Researcher: The target is a PE domain-containing protein from Williamsia: MSDLSVDPQQVFRAVNRLEGIATEIERSVGAHRPALDVAPAGRDEVSVAAAKSFSDSAELFDLEIVKGVKAIRDVASALRDGTKTVTASDDALSENLSGI

The starting nanobody is: QVQLQESGGGLVQAGGSLRLSCAASGRTSIIKAMGWFRQAPGKEREFVAAIIRSVGDTYDADSVKGRFAISRDNAKNTVYLQMNSLKPEDTAVYYCAAGRIALLSLEPEMRNYWGQGTQVTVSS

Folding the sequences together gives this model.
């Protein structure tokens, strides 16, 4: 018998874990991220510039989280769509993870 | 408080185009990202596209990549969703969302602001 197959229950468990990880990241960011939004300590130029610099950095961090959550969900979606695990055809999954 | 008002929905034939608009009002200075979600009948609400205020970067769902484009008019606190090559499966209520952080999500901890939705119907 030369047919390649994957245990559907293991695939479902992997998909559920990946979706759960993505959701937990979103919950953690939502719960904790507002603490990083600081008002300027004063009205002077230095205090206003410091608050803006921190806010800009926090938004760049958010962008990396967006990319990470998307990557996790893309893998879960590929597994859910029944992509077979065979050596020769795994290039499509690899390209999906690298394509933005 | 932030209020969101969508417009531009309607009926269109497959292969056609629509442009949705979402205007934000109220305390818009707290908004870090705006975007779109959609909900088809009998399905869960799903992410479509978003744009991040500070960097202008966009991110979108794979199901609409290459067909939909999100853009923004910063002066008007308005975002647009250009929807091209529309398919019957794009039929849904489209909701504008705004967030105090760049990541938009359905998770309650995000405390996103939501519009009331606009219907898009794509006939075959």
């Amino acid at each position: 018998m030369s047919d390649l197959s994957v245990d559907p229950q293991q695939v479902f468990r992997a998909v559920n874990r990946l979706e759960g990880i993505a959701t937990e990241i979103e919950r953690s960011v939502g719960a904790h991220r507002p603490a990083l939004d600081v008002a300027p300590a004063g009205r002077d130029e230095v205090s206003v510039a410091a608050a803006k610099s921190f806010s800009d950095s926090a938004e760049l961090f958010d962008l990396e989280i967006v990319k990470g959550v998307k990557a996790i969900r893309d893998v879960a979606s590929a597994l859910r769509d029944g992509t077979k695990t065979v050596t020769a055809s795994d290039d499509a999954l690899s390209e999906n993870l690298s394509g933005i | 408080q932030v209020q969101l008002q969508e417009s531009g929905g309607g009926l269109v034939q497959a292969g056609g185009s629509l442009r949705l608009s979402c205007a934000a009002s109220g305390r818009t200075s707290i908004i870090k990202a705006m975007g779109w979600f959609r909900q088809a009948p009998g399905k869960e609400r799903e992410f479509v596209a978003a744009i991040i205020r500070s960097v202008g970067d966009t991110y979108d769902a794979d199901s609409v990549k290459g067909r939909f484009a999100i853009s923004r008019d910063n002066a008007k606190n308005t975002v647009y969703l250009q929807m091209n090559s529309l398919k019957p499966e794009d039929t849904a209520v489209y909701y504008c969302a705004a967030g105090r952080i760049a990541l938009l999500s359905l998770e309650p901890e995000m405390r996103n602001y939501w519009g009331q939705g606009t219907q898009v119907t794509v006939s075959s």

Modeller: All structures and outcomes here come from computational prediction, not from measurement.

Researcher: Numbering sequentially along each chain, is the nanobody with E107->D in CDR3 a weaker or stronger predicted partner?

Modeller: Much weaker, it appears. Binder E107 lies against target T23, E26 and R27, forming a salt bridge with R27. The variant has no reliable pose. Aspartate keeps the charge but is one carbon shorter, so reach may matter.

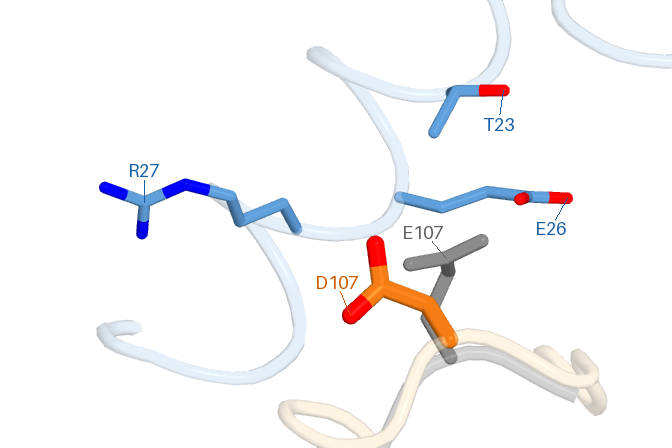
E107->D near target T23, E26 and R27, with the old side chain gray, the new one orange and target residues blue. Dashes in these pictures mark polar contacts in a single prediction; the text counts only contacts that most of the models share.

Researcher: Would S105->D + M110->Y, both in CDR3, strengthen the modelled grip?

Modeller: No, it weakens sharply. Binder S105 hydrogen-bonds to target E26, while M110 rests on target E26, V29 and G30. The variant finds no convincing placement. Either an acid beside E26 or a bulky ring against the helix could be responsible.

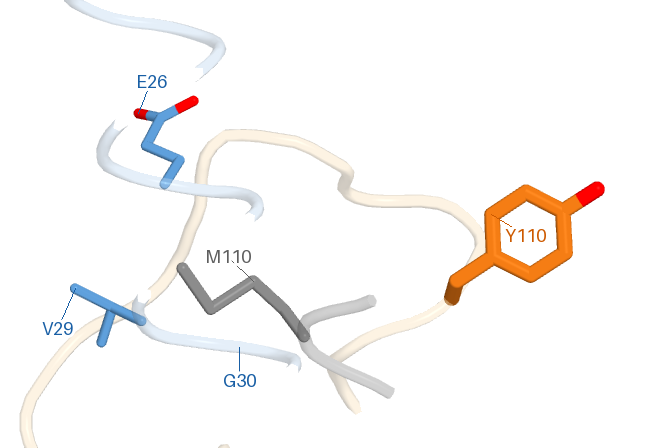
M110->Y overlaid on the earlier pose, near target E26, V29 and G30.

Researcher: Relative to the current lead, still the starting design, would Y59->H in CDR2 be expected to raise or lower binding?

Modeller: Lower it greatly, most likely. Binder Y59 covers target V66, and with histidine the complex becomes uncertain. A smaller, more polar ring probably suits that hydrophobic spot poorly.

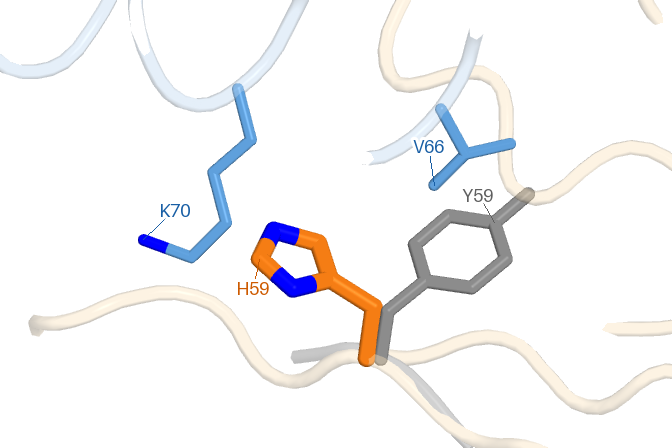
Y59->H overlaid on the earlier pose, near target V66 and K70.

Researcher: What is your best estimate for D57->Y in CDR2?

Modeller: It strengthens binding, by this estimate, and becomes the current lead. Binder D57 has no steady contact, whereas tyrosine reaches target L63, V66 and K67, plausibly covering exposed hydrophobic surface. Elsewhere, binder K32 switches its salt bridge from target E59 to D37, and binder D60 gains a backbone hydrogen bond with target K70.

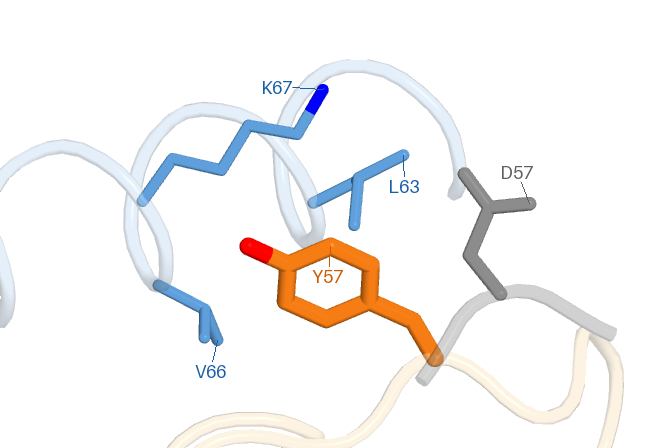
D57->Y near target L63, V66 and K67.

Researcher: Would A102->Y + E107->D in CDR3 count as affinity-maturing in the prediction?

Modeller: No, predicted affinity erodes badly. Binder A102 sits against target D62 and E107 pairs with target R27, but the variant has no dependable pose. Tyrosine may crowd alanine's site, though E107->D was already damaging alone, so its effect is unclear.

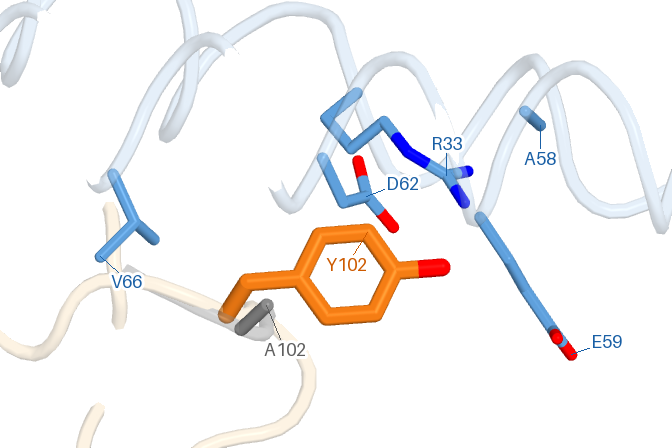
A102->Y overlaid on the earlier pose, near target R33, A58, E59, D62 and V66.

Researcher: Does K32->L in CDR1 + L103->W in CDR3 raise, lower or preserve computed binding?

Modeller: Lowers it substantially. Binder K32 pairs with target D37, and L103 nestles against target E26, V66 and V69. No credible complex emerges. Losing the salt bridge or overfilling leucine's site could each explain that.

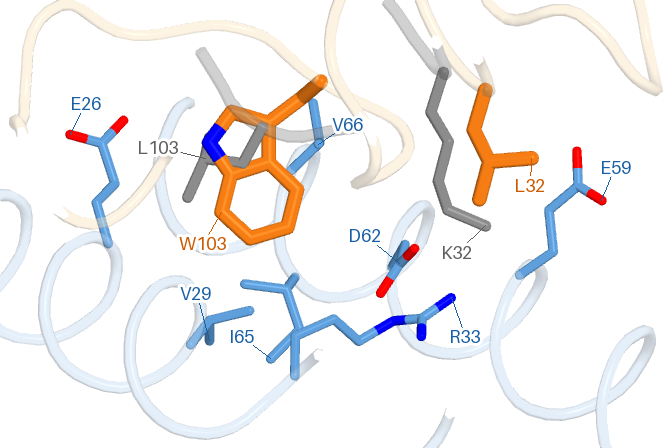
K32->L + L103->W near target E26, V29, R33, E59, D62, I65 and V66.

Researcher: Is the variant with K32->H + E109->Y, in CDR1 and CDR3, a weaker or stronger partner?

Modeller: Far weaker, the prediction suggests. Binder E109 lies along target R27, G30 and A31, and the variant's placement is unresolved. Mostly neutral histidine would replace K32's salt bridge poorly, and tyrosine removes an acid near R27. The two effects cannot be separated.

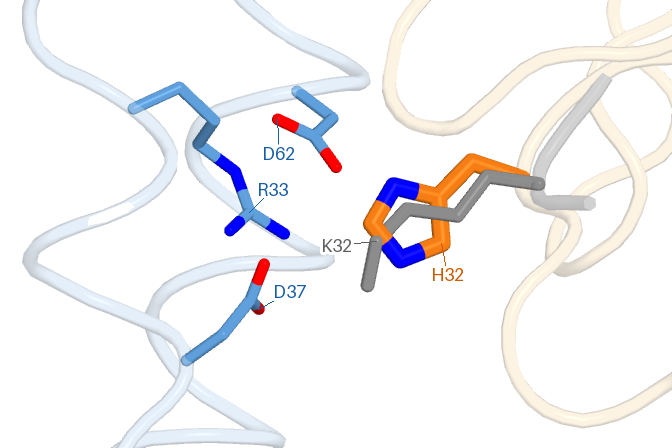
K32->H near target R33, D37 and D62.

Researcher: Would E109->W alone strengthen the predicted grip?

Modeller: No, it weakens considerably. Tryptophan keeps contact with target G30 and A31 but loses R27. The salt bridge from binder K32 to target D37 also goes, although binder K65 gains one with target D74. Glutamate may suit the arginine's surroundings better than a large ring does.

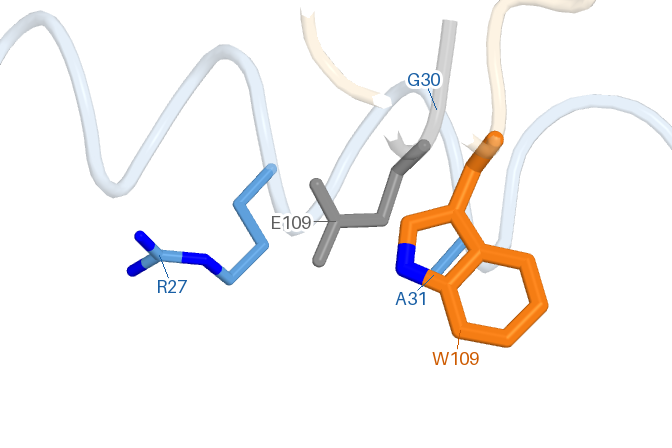
E109->W near target R27, G30 and A31.

Researcher: Against the current lead, would S105->R be expected to raise or lower binding?

Modeller: Lower it markedly, most likely. Arginine still touches target E26 but loses serine's hydrogen bond and approaches the like-charged target R73. The whole pose shifts. I infer that this site accommodates a long, positive side chain poorly, despite the nearby acid.

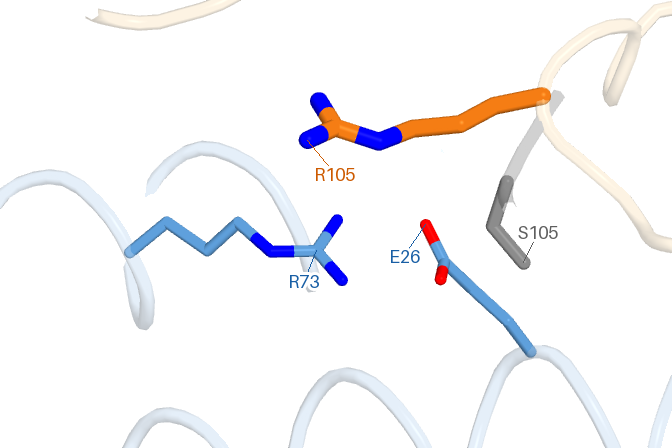
S105->R near target E26 and R73.

Researcher: Could you estimate the effect of I52->Y in CDR2 + E107->G in CDR3?

Modeller: It weakens binding greatly, by this estimate. Binder I52 only grazes target L63 and V66, while E107 supplies the salt bridge to target R27. The variant has no trustworthy pose. Glycine cannot make that bridge, which may be explanation enough, leaving tyrosine's role open.

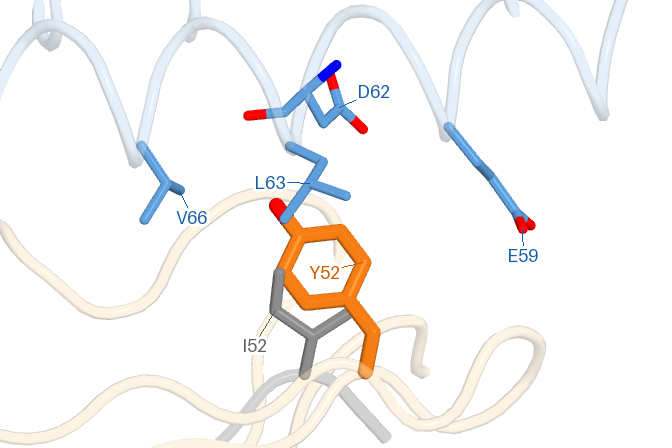
I52->Y near target E59, D62, L63 and V66.

Researcher: Would Y59->F + S105->Q be expected to mature affinity?

Modeller: No, predicted affinity falls steeply. Binder Y59 normally meets target V66, and S105 bonds to target E26, but the variant does not dock convincingly. Phenylalanine drops only a hydroxyl and glutamine adds length; either might be the cause.

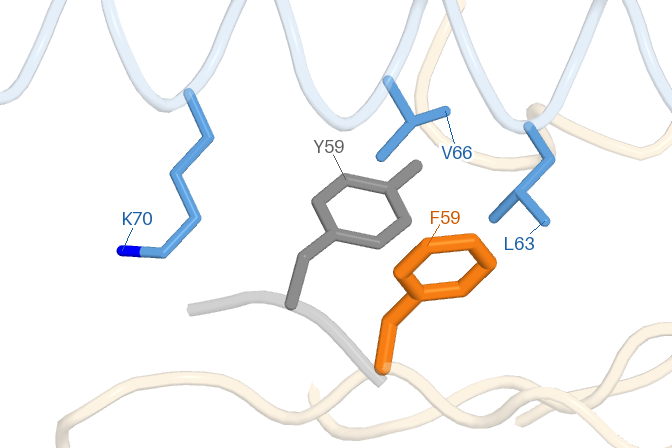
Y59->F near target L63, V66 and K70.

Researcher: Does Y59->W raise, lower or preserve modelled binding?

Modeller: Lowers it. Tryptophan retains target V66 and adds K70, but binder D60 loses its backbone hydrogen bond with K70, and binder K32 its bridge to target D37. Other contacts form, so the cause is unclear. With histidine also worse, tyrosine's particular shape may fit best.

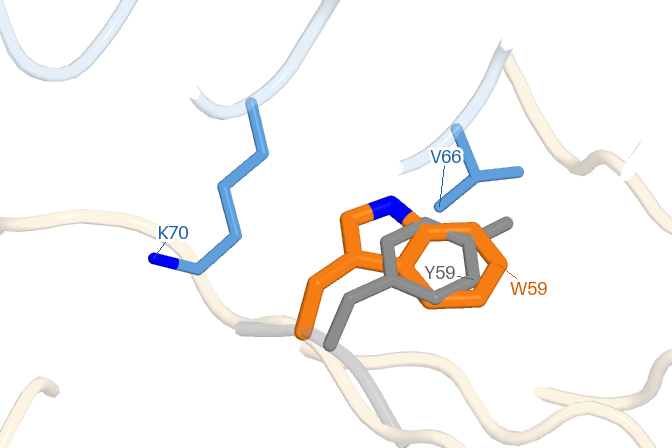
Y59->W near target V66 and K70.

Researcher: Does S105->D alone make a weaker or stronger predicted partner?

Modeller: Much weaker, it appears. Serine's hydroxyl bonds to target E26, whereas aspartate would bring a repelling charge, and no reliable pose results. Since arginine also fares badly, the position probably prefers something small and neutral.

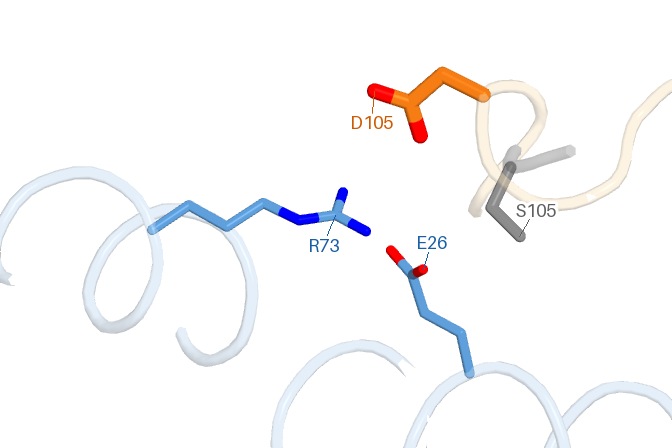
S105->D near target E26 and R73.

Researcher: Would M110->K strengthen the computed grip?

Modeller: No, it weakens severely. In the current lead, binder M110 leans on target E26. Lysine might seem a natural partner for that acid, yet the variant has no settled placement. Perhaps methionine's nonpolar packing matters more than complementary charge.

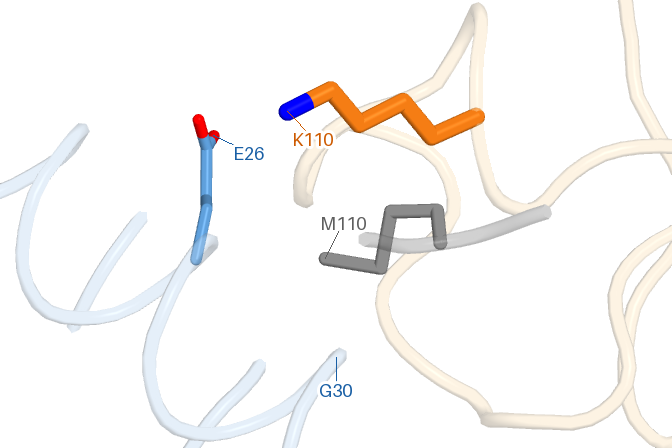
M110->K overlaid on the earlier pose, near target E26 and G30.

Researcher: Relative to the current lead, should I expect I101->L + L103->N in CDR3 to raise or lower binding?

Modeller: Lower it, most likely. Leucine at 101 keeps target V29, G30 and R33 but loses P34. Asparagine at 103 keeps target V66 but loses E26 and V69. Thinner hydrophobic packing is a plausible cause, though neither mutation is isolated.

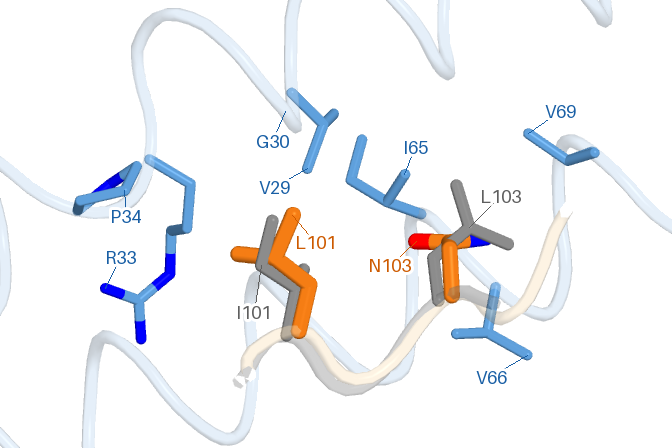
I101->L + L103->N near target V29, G30, R33, P34, I65, V66 and V69.

Researcher: What is your estimate for L103->V alone?

Modeller: It weakens binding a great deal, by this estimate. Valine touches only target V66, giving up E26 and V69, and binder I101 loses target G30. Being hydrophobic seems insufficient without leucine's reach, although the contacts don't explain why this fares worse than the asparagine pair.

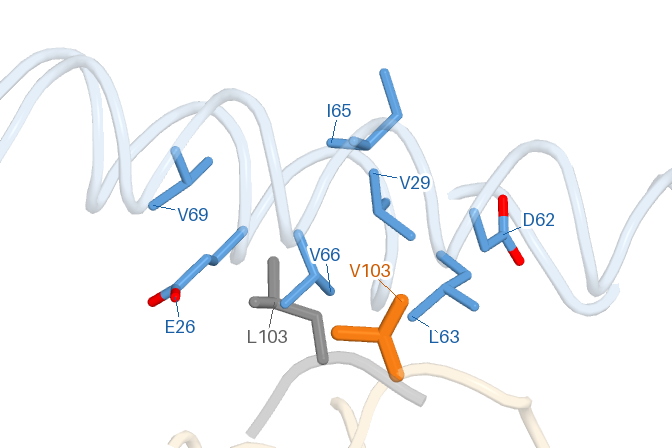
L103->V near target E26, V29, D62, L63, I65, V66 and V69.

Researcher: Would I52->T + V55->R in CDR2 be predicted to mature affinity?

Modeller: Yes, predicted affinity improves, and this becomes the current lead. Where isoleucine made only glancing contact, binder T52 hydrogen-bonds to target E59 and meets L63. Binder V55 had no steady partner, but R55 lies against target D56 and E59, with a backbone hydrogen bond to E59. Binder S54 gains bonds to both acids, while K32 loses target D37 and Y57 loses target V66. Polar and basic groups plausibly suit this acidic patch, but neither mutation can take sole credit.

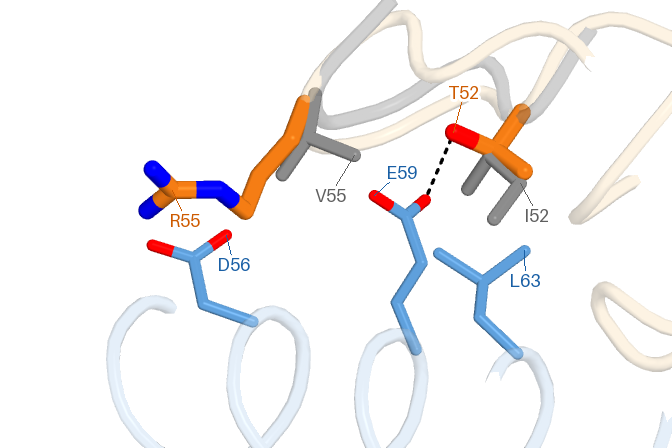
I52->T + V55->R near target D56, E59 and L63, with the old binder overlaid on the new pose.

Researcher: Does S105->N + E109->D raise, lower or preserve predicted binding?

Modeller: Lowers it sharply. Binder S105 sits against target E26, and E109 spans target R27, G30 and A31. The variant yields no dependable pose. Asparagine may be too large or aspartate too short, so the pair is not carried forward.

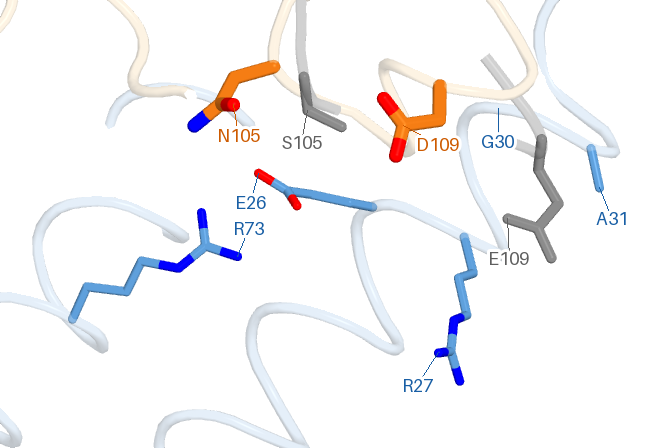
S105->N + E109->D overlaid on the earlier pose, near target E26, R27, G30, A31 and R73.

Researcher: Which design comes out best overall?

Modeller: The one carrying I52->T + V55->R + D57->Y. It is predicted to bind far better than the start, with moderate confidence in its interface: QVQLQESGGGLVQAGGSLRLSCAASGRTSIIKAMGWFRQAPGKEREFVAAITRSRGYTYDADSVKGRFAISRDNAKNTVYLQMNSLKPEDTAVYYCAAGRIALLSLEPEMRNYWGQGTQVTVSS

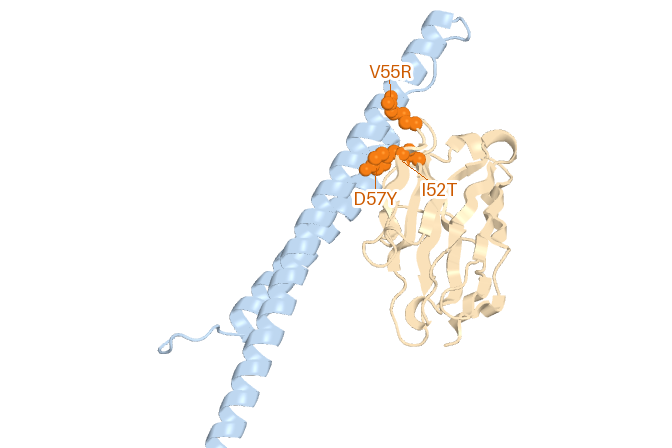
The final complex, with the target pale blue, the binder pale orange and side chains that differ from the start as orange spheres.

Researcher: What does this target want from a binder?

Modeller: The predictions favor a CDR2 that matches two neighboring patches. Binder T52, S54 and R55 offer hydrogen bonds and a basic side chain to target D56 and E59, while tyrosines at 57 and 59 cover the hydrophobic L63 and V66 patch. Both gains come from CDR2 positions that had little or no contact. In the framework, binder D62 keeps a salt bridge with target K70.

In CDR3, they favor the existing residues: hydrophobic I101 against target V29, R33 and P34, small A102 against target D62, and L103 reaching target I65 and V66. Small, neutral S105 and nonpolar M110 sit beside target E26, with glutamates at 107 and 109 along target R27. The case for I101 and A102 is weaker, as they change only in pairs.

The predictions argue against shortening binder L103 or E107, putting a charge at 105 or 110, placing a bulky ring at 109, or exchanging Y59 for histidine or tryptophan.